The starting design is a 64-residue minibinder modelled against a short-chain dehydrogenase from Paenibacillus macerans.

Target sequence: MVANTKLLFSAQGRELHYELMTVAPYIILMELQEHLKNGRHKTVINTSSAVTNMAKPFDADSPDRPKTFRKLLGSYATSKLALSLWTQAAAPEFAKEGIKIRSVDPGSNNTARKSKKSGLPWYVKPMMKLFFQPPSYGAGRLYDGAFGPYRDLAGVYLEKGQVKELNYTEFAQQVLNKVKTVYEREYLKSE

Starting design: MSELKRLKRETAKLLRYIEENPQKVDYKKIRRLIRLMKKMADLGYDPGGKVFDLDPDDFEDDDD

Predicted structure:
Amino acid sequence: MVANTKLLFSAQGRELHYELMTVAPYIILMELQEHLKNGRHKTVINTSSAVTNMAKPFDADSPDRPKTFRKLLGSYATSKLALSLWTQAAAPEFAKEGIKIRSVDPGSNNTARKSKKSGLPWYVKPMMKLFFQPPSYGAGRLYDGAFGPYRDLAGVYLEKGQVKELNYTEFAQQVLNKVKTVYEREYLKSE
Amino acid sequence: MSELKRLKRETAKLLRYIEENPQKVDYKKIRRLIRLMKKMADLGYDPGGKVFDLDPDDFEDDDD
């Protein structure tokens, strides 16, 4: 396992997985909302992970500053669960604009691309997929998450091609409020 | 070089910088990435049935 064994923080002072995998996708989604609203397909797939099942316990109060550093999997799993939780909570508001957001475990497709072109760093690999136009062809779990049997659902998490219930959904709104606060108080004011 | 090709090259370069220096990524770099994505979207760029993602390999020419 090529895992970061040290606790690392972003330029903004948040734990690195949380900054890049939870906060950044929210900022990008909010900033591209108008372009997505005017597109034909209007779908966003946030790249999550089946390791969300291992994010126990989940600390909804301080995901940006974990109390203890566990191996990479701990912070990674927490950040991917937080991503899926805010995706679930935000979905109704984006649906009002005609934009469907979902999260998907990419499974073996992500591995196949990596083995073909590049090595890790895994924490900067695809954070999200945006679909302004319907594609003519595609394969893999991220494509199936966008255009497969659940393409009319918003907010769901997909694992192995099936809707799967997230753990800790009682904290989904709290997680959304935290990324909203970062967007509104830090990003928009950073100019 | 076409405007779209130039924007793709700049996007790939920025994503590689983020890949190599994740601790140095700040809001200025995120804002630049978003600006590049908006400009490509304004030119009608969509990966042609591919998932639009933040992987530098998706913005590089692969005819080599």

The binder's second helix lies across target helices, with its Tyr27 and Arg31 near the target's Tyr187, and its Ile34, Met37 and Lys38 along the target's Ile28 to His35. The preceding loop meets the target's N-terminal region, while a long, acidic tail passes the target strand around Leu130 and nearby basic residues. All structures, and all gains, losses and ties in binding, are computed rather than measured.

Each design makes one replacement in the parent, the best binder so far.

## Design 1: V51G

Problem: After the V51G replacement, does predicted binding go down?

Solution: No, it goes up. In the binder's tail, Val51 packs against the target's Lys129 and Phe131, whereas glycine only grazes Leu130 and Phe131. The pose shifts, and the neighbours engage: binder Lys50 makes a backbone hydrogen bond to target Lys129, binder Asp53 pairs with target Lys114, and binder Leu54 rests on target Met128. Glycine's flexibility may let the tail settle along the strand, outweighing lost packing here and at binder Ala41. This design becomes the parent.

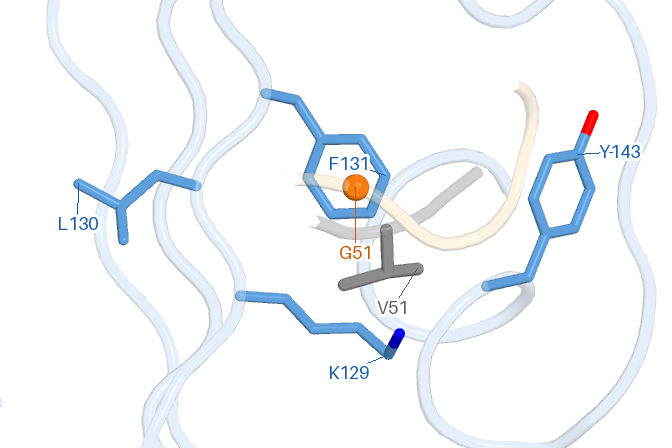
V51G, with the old side chain in gray, the new residue in orange, and target Lys129, Leu130, Phe131 and Tyr143 in blue. Dashes in these pictures mark polar contacts in a single prediction; the discussion ignores those that don't recur across predictions.

## Design 2: D53R

Problem: Is the D53R design likely to gain or lose affinity?

Solution: It is predicted to lose affinity. Binder Asp53 forms salt bridges with target Lys114 and Lys129, but arginine finds no lasting partner. The pose shifts, breaking backbone hydrogen bonds at binder Gln23 and Lys50. A positive charge probably sits poorly among these lysines, and the parent stays.

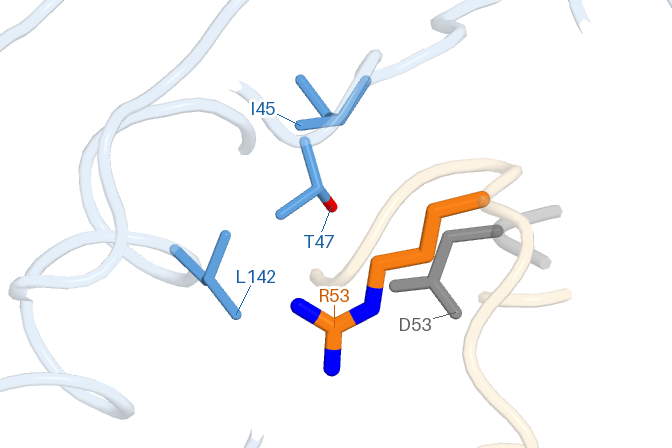
D53R, with the old binder overlaid on the new pose, beside target Ile45, Thr47 and Leu142.

## Design 3: G48R

Problem: Does G48R weaken or strengthen the binder's modelled grip?

Solution: Neither; the predicted grip is essentially unchanged. Like the glycine before it, arginine at this tail position only brushes the target's Ser136 and Tyr137, so the long side chain appears to add little. Binder Asp53 loses its salt bridge to target Lys114, and the parent is kept.

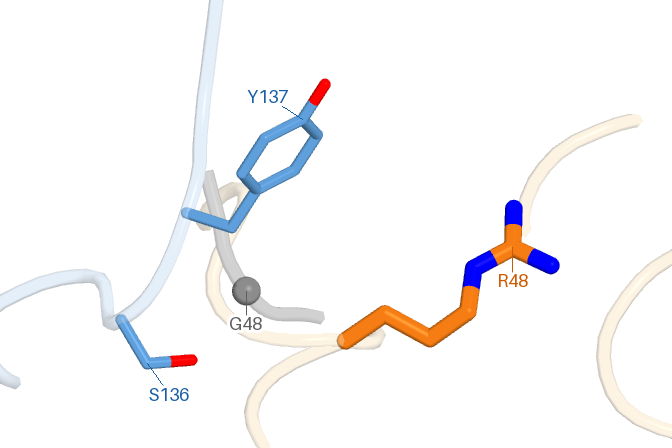
G48R beside target Ser136 and Tyr137.

## Design 4: G48V

Problem: Should we expect G48V to boost binding?

Solution: No, expect about the same binding. Valine skims target Pro135 as well as Ser136 and Tyr137, but gains no real hydrophobic packing. Binder Asp53 and Asp58 let go of target Lys114 at no evident cost, suggesting that these pairings matter little. The parent stands.

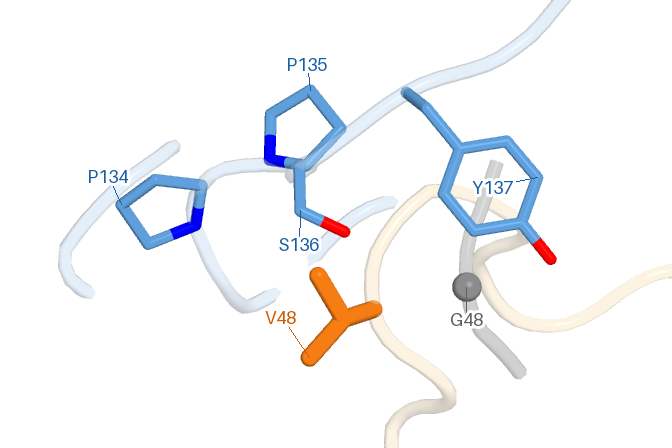
G48V near target Pro134, Pro135, Ser136 and Tyr137.

## Design 5: L54R

Problem: How does the L54R design fare against the parent?

Solution: It is predicted to fare worse. Binder Leu54 packs on target Met128, while arginine instead makes a backbone hydrogen bond to target Lys129. The pose shifts and some new contacts form, but binder Phe52 leaves target Phe132, and binder Gln23 and Lys50 lose backbone bonds. A nonpolar side chain seems the better match for methionine, so Leu54 is retained.

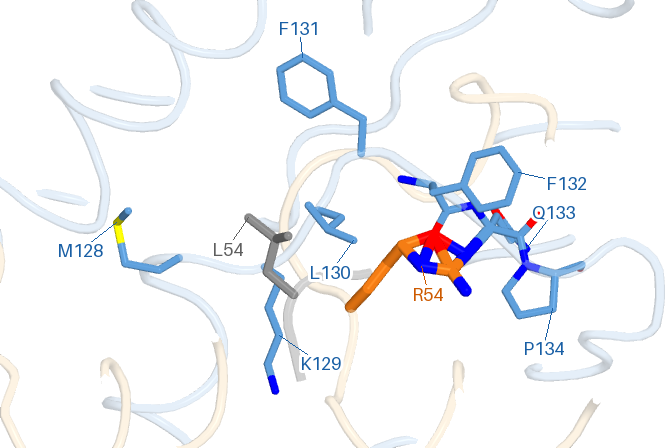
L54R alongside the target stretch from Met128 to Pro134.

## Design 6: D57N

Problem: Does D57N leave predicted binding better or worse than the parent's?

Solution: Neither; it looks about equal. Binder Asp57 hardly reaches target Lys114, and neutral asparagine is just as loosely placed near Arg113 and Lys116. Binder Asp55 picks up a salt bridge to target Arg113 as the Lys114 pairings lapse. The tail's charges appear able to trade partners, and the parent is unchanged.

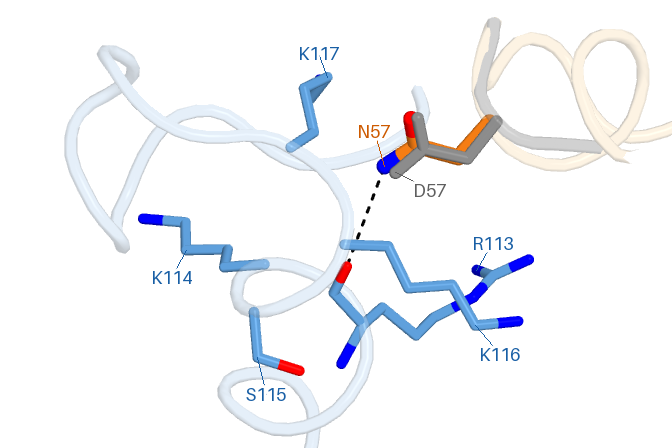
D57N beside target Arg113, Lys114, Ser115, Lys116 and Lys117.

## Design 7: R31Y

Problem: With R31Y, does computed binding go down?

Solution: Yes, the predicted drop is large. From the binder's second helix, Arg31 hydrogen-bonds to target Ser190 and the backbone of Tyr187, and forms a salt bridge with Glu191. Tyrosine packs against target Glu186, Tyr187 and Ser190 but makes none of those polar links, and the binder adopts a different pose. Arginine's charge and hydrogen-bond donors probably anchor the helix. The parent keeps Arg31.

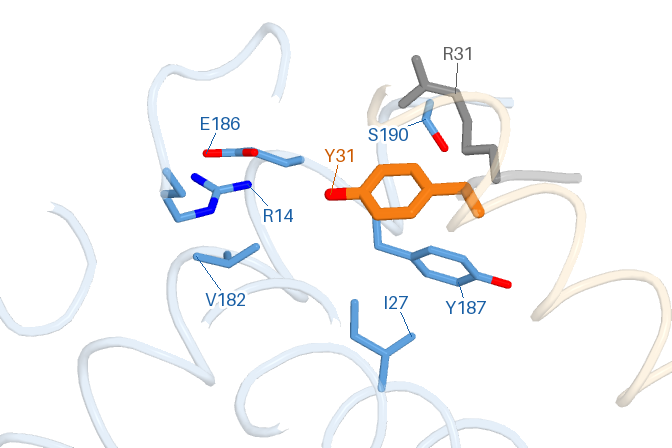
R31Y, with the old binder overlaid on the new pose, among target Arg14, Ile27, Val182, Glu186, Tyr187 and Ser190.

## Design 8: Q23F

Problem: Is affinity likely to rise or fall with Q23F?

Solution: It is predicted to fall. In the loop between the binder's helices, Gln23 shares a backbone hydrogen bond with target Ala11 and packs on Leu16. Phenylalanine makes only glancing contact there. The pose shifts, and the distant binder Lys50 and Phe52 lose their backbone bonds to the target strand. The bulky ring may unseat the loop and, with it, the tail. The replacement is dropped.

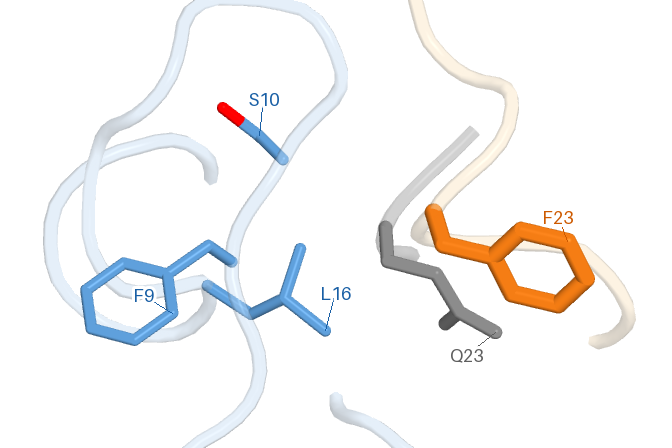
Q23F near target Phe9, Ser10 and Leu16.

## Design 9: G48N

Problem: Would G48N tighten or loosen the modelled hold on the target?

Solution: Neither; the predicted hold stays much the same. Glycine skirts target Ser136 and Tyr137, and asparagine skirts only Ser136. The pose shifts, with binder Val25 leaving target Leu20 and the Lys114 salt bridges lapsing. Charged, hydrophobic and polar replacements all tie here, probably because position 48 has so little contact. The parent remains.

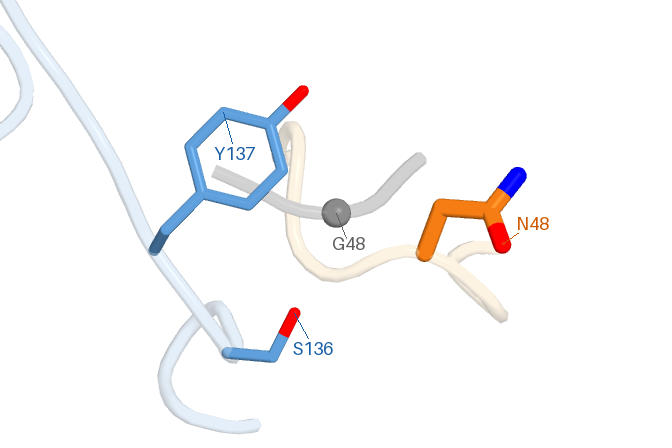
G48N next to target Ser136 and Tyr137.

## Design 10: D58S

Problem: Is a boost in binding expected from D58S?

Solution: No, the prediction is about level. Binder Asp58 forms a salt bridge with target Lys114, whereas serine has no stable contact. Binder Asp53 also releases that lysine, while binder Glu19 pairs with target Arg113 and binder Asp46 engages target Gln133. Either these gains compensate or the lost bridges are worth little. The parent carries on.

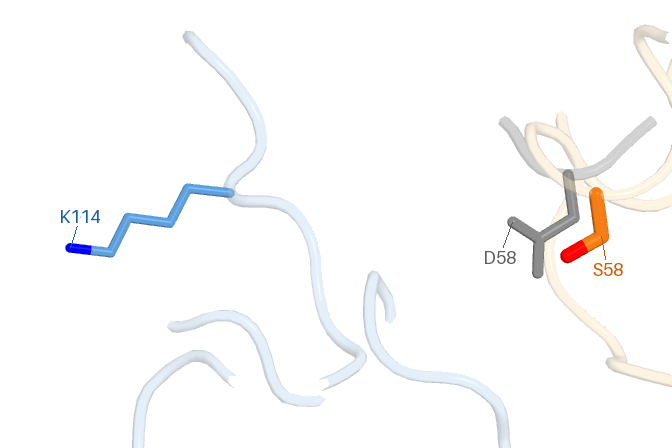
D58S with target Lys114.

## Design 11: I30Y

Problem: How does the I30Y design compare with the parent?

Solution: It is predicted to bind better. On the binder's second helix, Ile30 scarcely reaches target Ile27 and Tyr187. Tyrosine packs against both and against Ala24, and hydrogen-bonds to the target's Glu19. It seems to fill a vacant hydrophobic space while offering its hydroxyl to a polar partner. Binder Gln23 and Val25 also gain hydrogen bonds to target Phe9 and Gln12, although the Lys114 bridges disappear. This design, carrying V51G and I30Y, is the new parent.

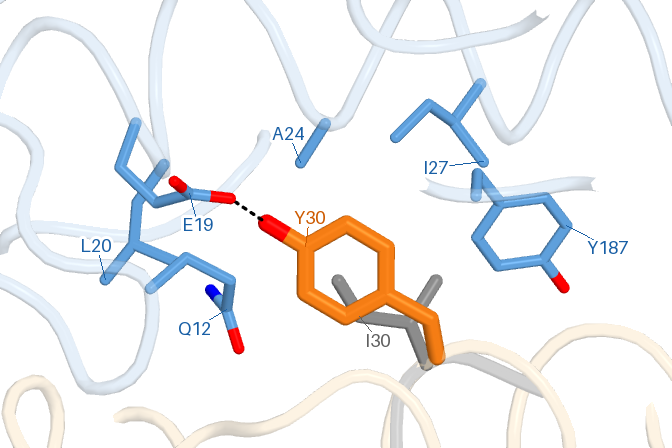
I30Y among target Gln12, Glu19, Leu20, Ala24, Ile27 and Tyr187.

## Design 12: D55F

Problem: Is modelled binding better or worse after D55F?

Solution: It is predicted to be worse. Neither aspartate nor phenylalanine holds a consistent target contact at this tail position, so local contacts do not explain the decline. The pose shifts, separating binder Glu19 from target Lys125 and breaking binder Gln23's hydrogen bond to target Phe9. The parent keeps Asp55.

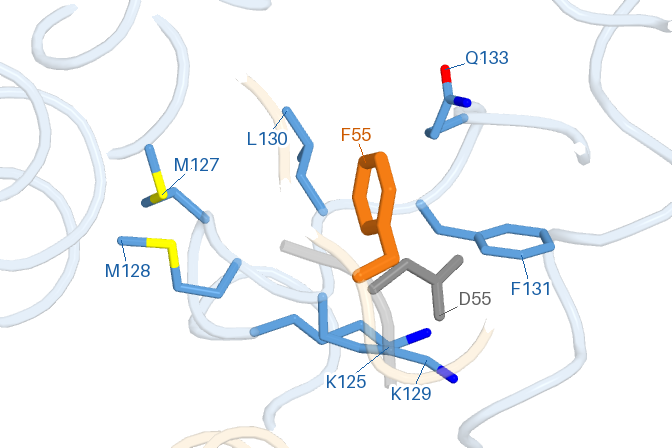
D55F near target Lys125, Met127 to Phe131, and Gln133.

## Design 13: F52I

Problem: Does predicted binding drop after F52I?

Solution: Yes, it drops. Binder Phe52 packs on target Leu130 and Phe132 and shares a backbone hydrogen bond with Leu130. Isoleucine keeps that bond and the Phe132 contact but loses the Leu130 packing, perhaps being too small to span the patch. Binder Glu19 and Val25 also lose contacts with target Lys125 and Leu20, respectively. Phe52 stays.

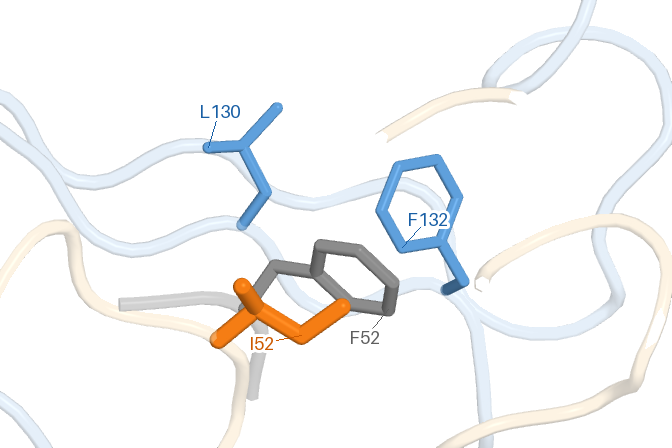
F52I against target Leu130 and Phe132.

## Design 14: D53R

Problem: In the parent that now carries Tyr30, is D53R likely to gain or lose affinity?

Solution: A loss is predicted again. Binder Asp53 here packs on target Lys129 and forms a salt bridge with it, while arginine merely grazes Thr111 and Met128. Neighbouring binder Leu54 also comes off target Pro126. The repeat suggests that Lys129 is the charge partner that matters, and the parent is retained.

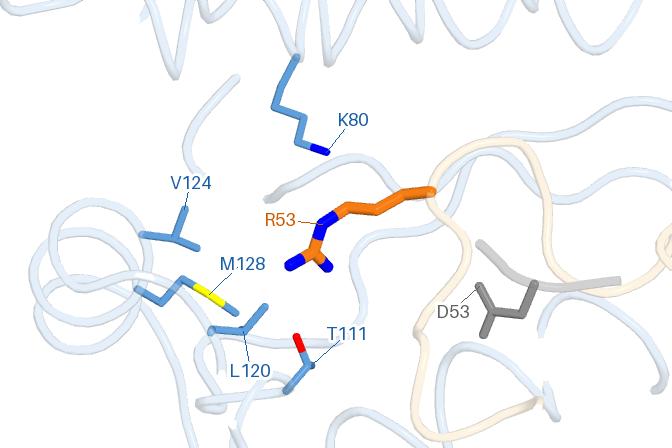
D53R, with the old binder overlaid on the new pose, near target Lys80, Thr111, Leu120, Val124 and Met128.

## Design 15: L15M

Problem: Does L15M strengthen or weaken the computed grip?

Solution: It is predicted to weaken it. Leu15, in the binder's first helix, has no regular target contact, while methionine reaches target Phe132. The pose shifts, however, and despite gains at binder Val25 and Tyr30, binder Glu19 loses target Lys125 and binder Gln23 loses its bond to target Phe9. The new packing may cost more elsewhere than it adds, and the parent stays.

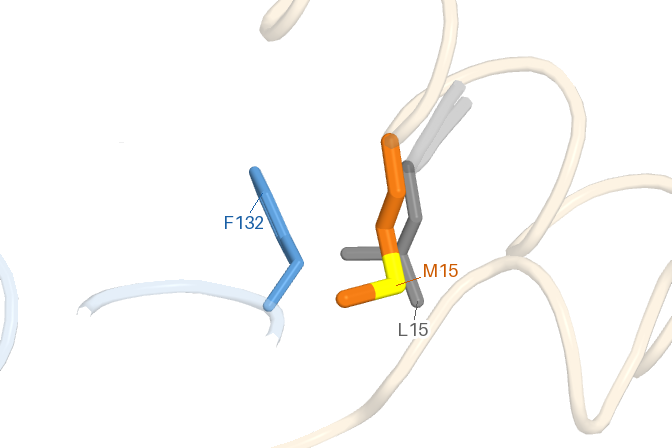
L15M with target Phe132.

## The resulting binder

The best overall is design 11, which combines V51G and I30Y. It is predicted to bind far better than the starting design, with a confidently modelled interface.

Final sequence: MSELKRLKRETAKLLRYIEENPQKVDYKKYRRLIRLMKKMADLGYDPGGKGFDLDPDDFEDDDD

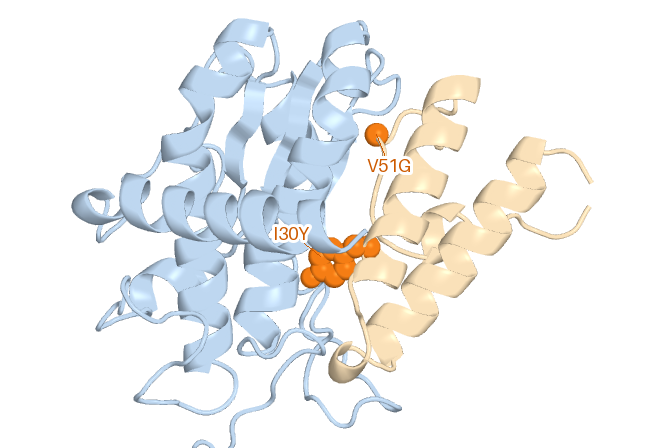
The final complex, with the target in pale blue, the binder in pale orange, and side chains that differ from the start as orange spheres.

## What this target wants

On the binder's second helix, the predictions favor tyrosine at 30, packing on target Ala24, Ile27 and Tyr187 and bonding to target Glu19, and arginine at 31, bonding to target Ser190. Binder Tyr27, Ile34, Met37 and Lys38 also line this face, though no replacement tests them. In the preceding loop, glutamine at 23 is favored over phenylalanine.

Along the target strand, the predictions favor glycine at binder position 51, phenylalanine at 52 against target Leu130 and Phe132, an acid at 53 for target Lys129, and a nonpolar leucine at 54 against target Met128. Binder positions 48, 57 and 58 tolerate the replacements tried, and salt bridges to target Lys114 look dispensable.

The predictions argue against arginine at binder positions 53 or 54, isoleucine at 52 and, most strongly, tyrosine at 31. They also disfavor phenylalanine at 55 and methionine at 15, where replacing a residue with no steady contact shifts the pose and costs contacts elsewhere.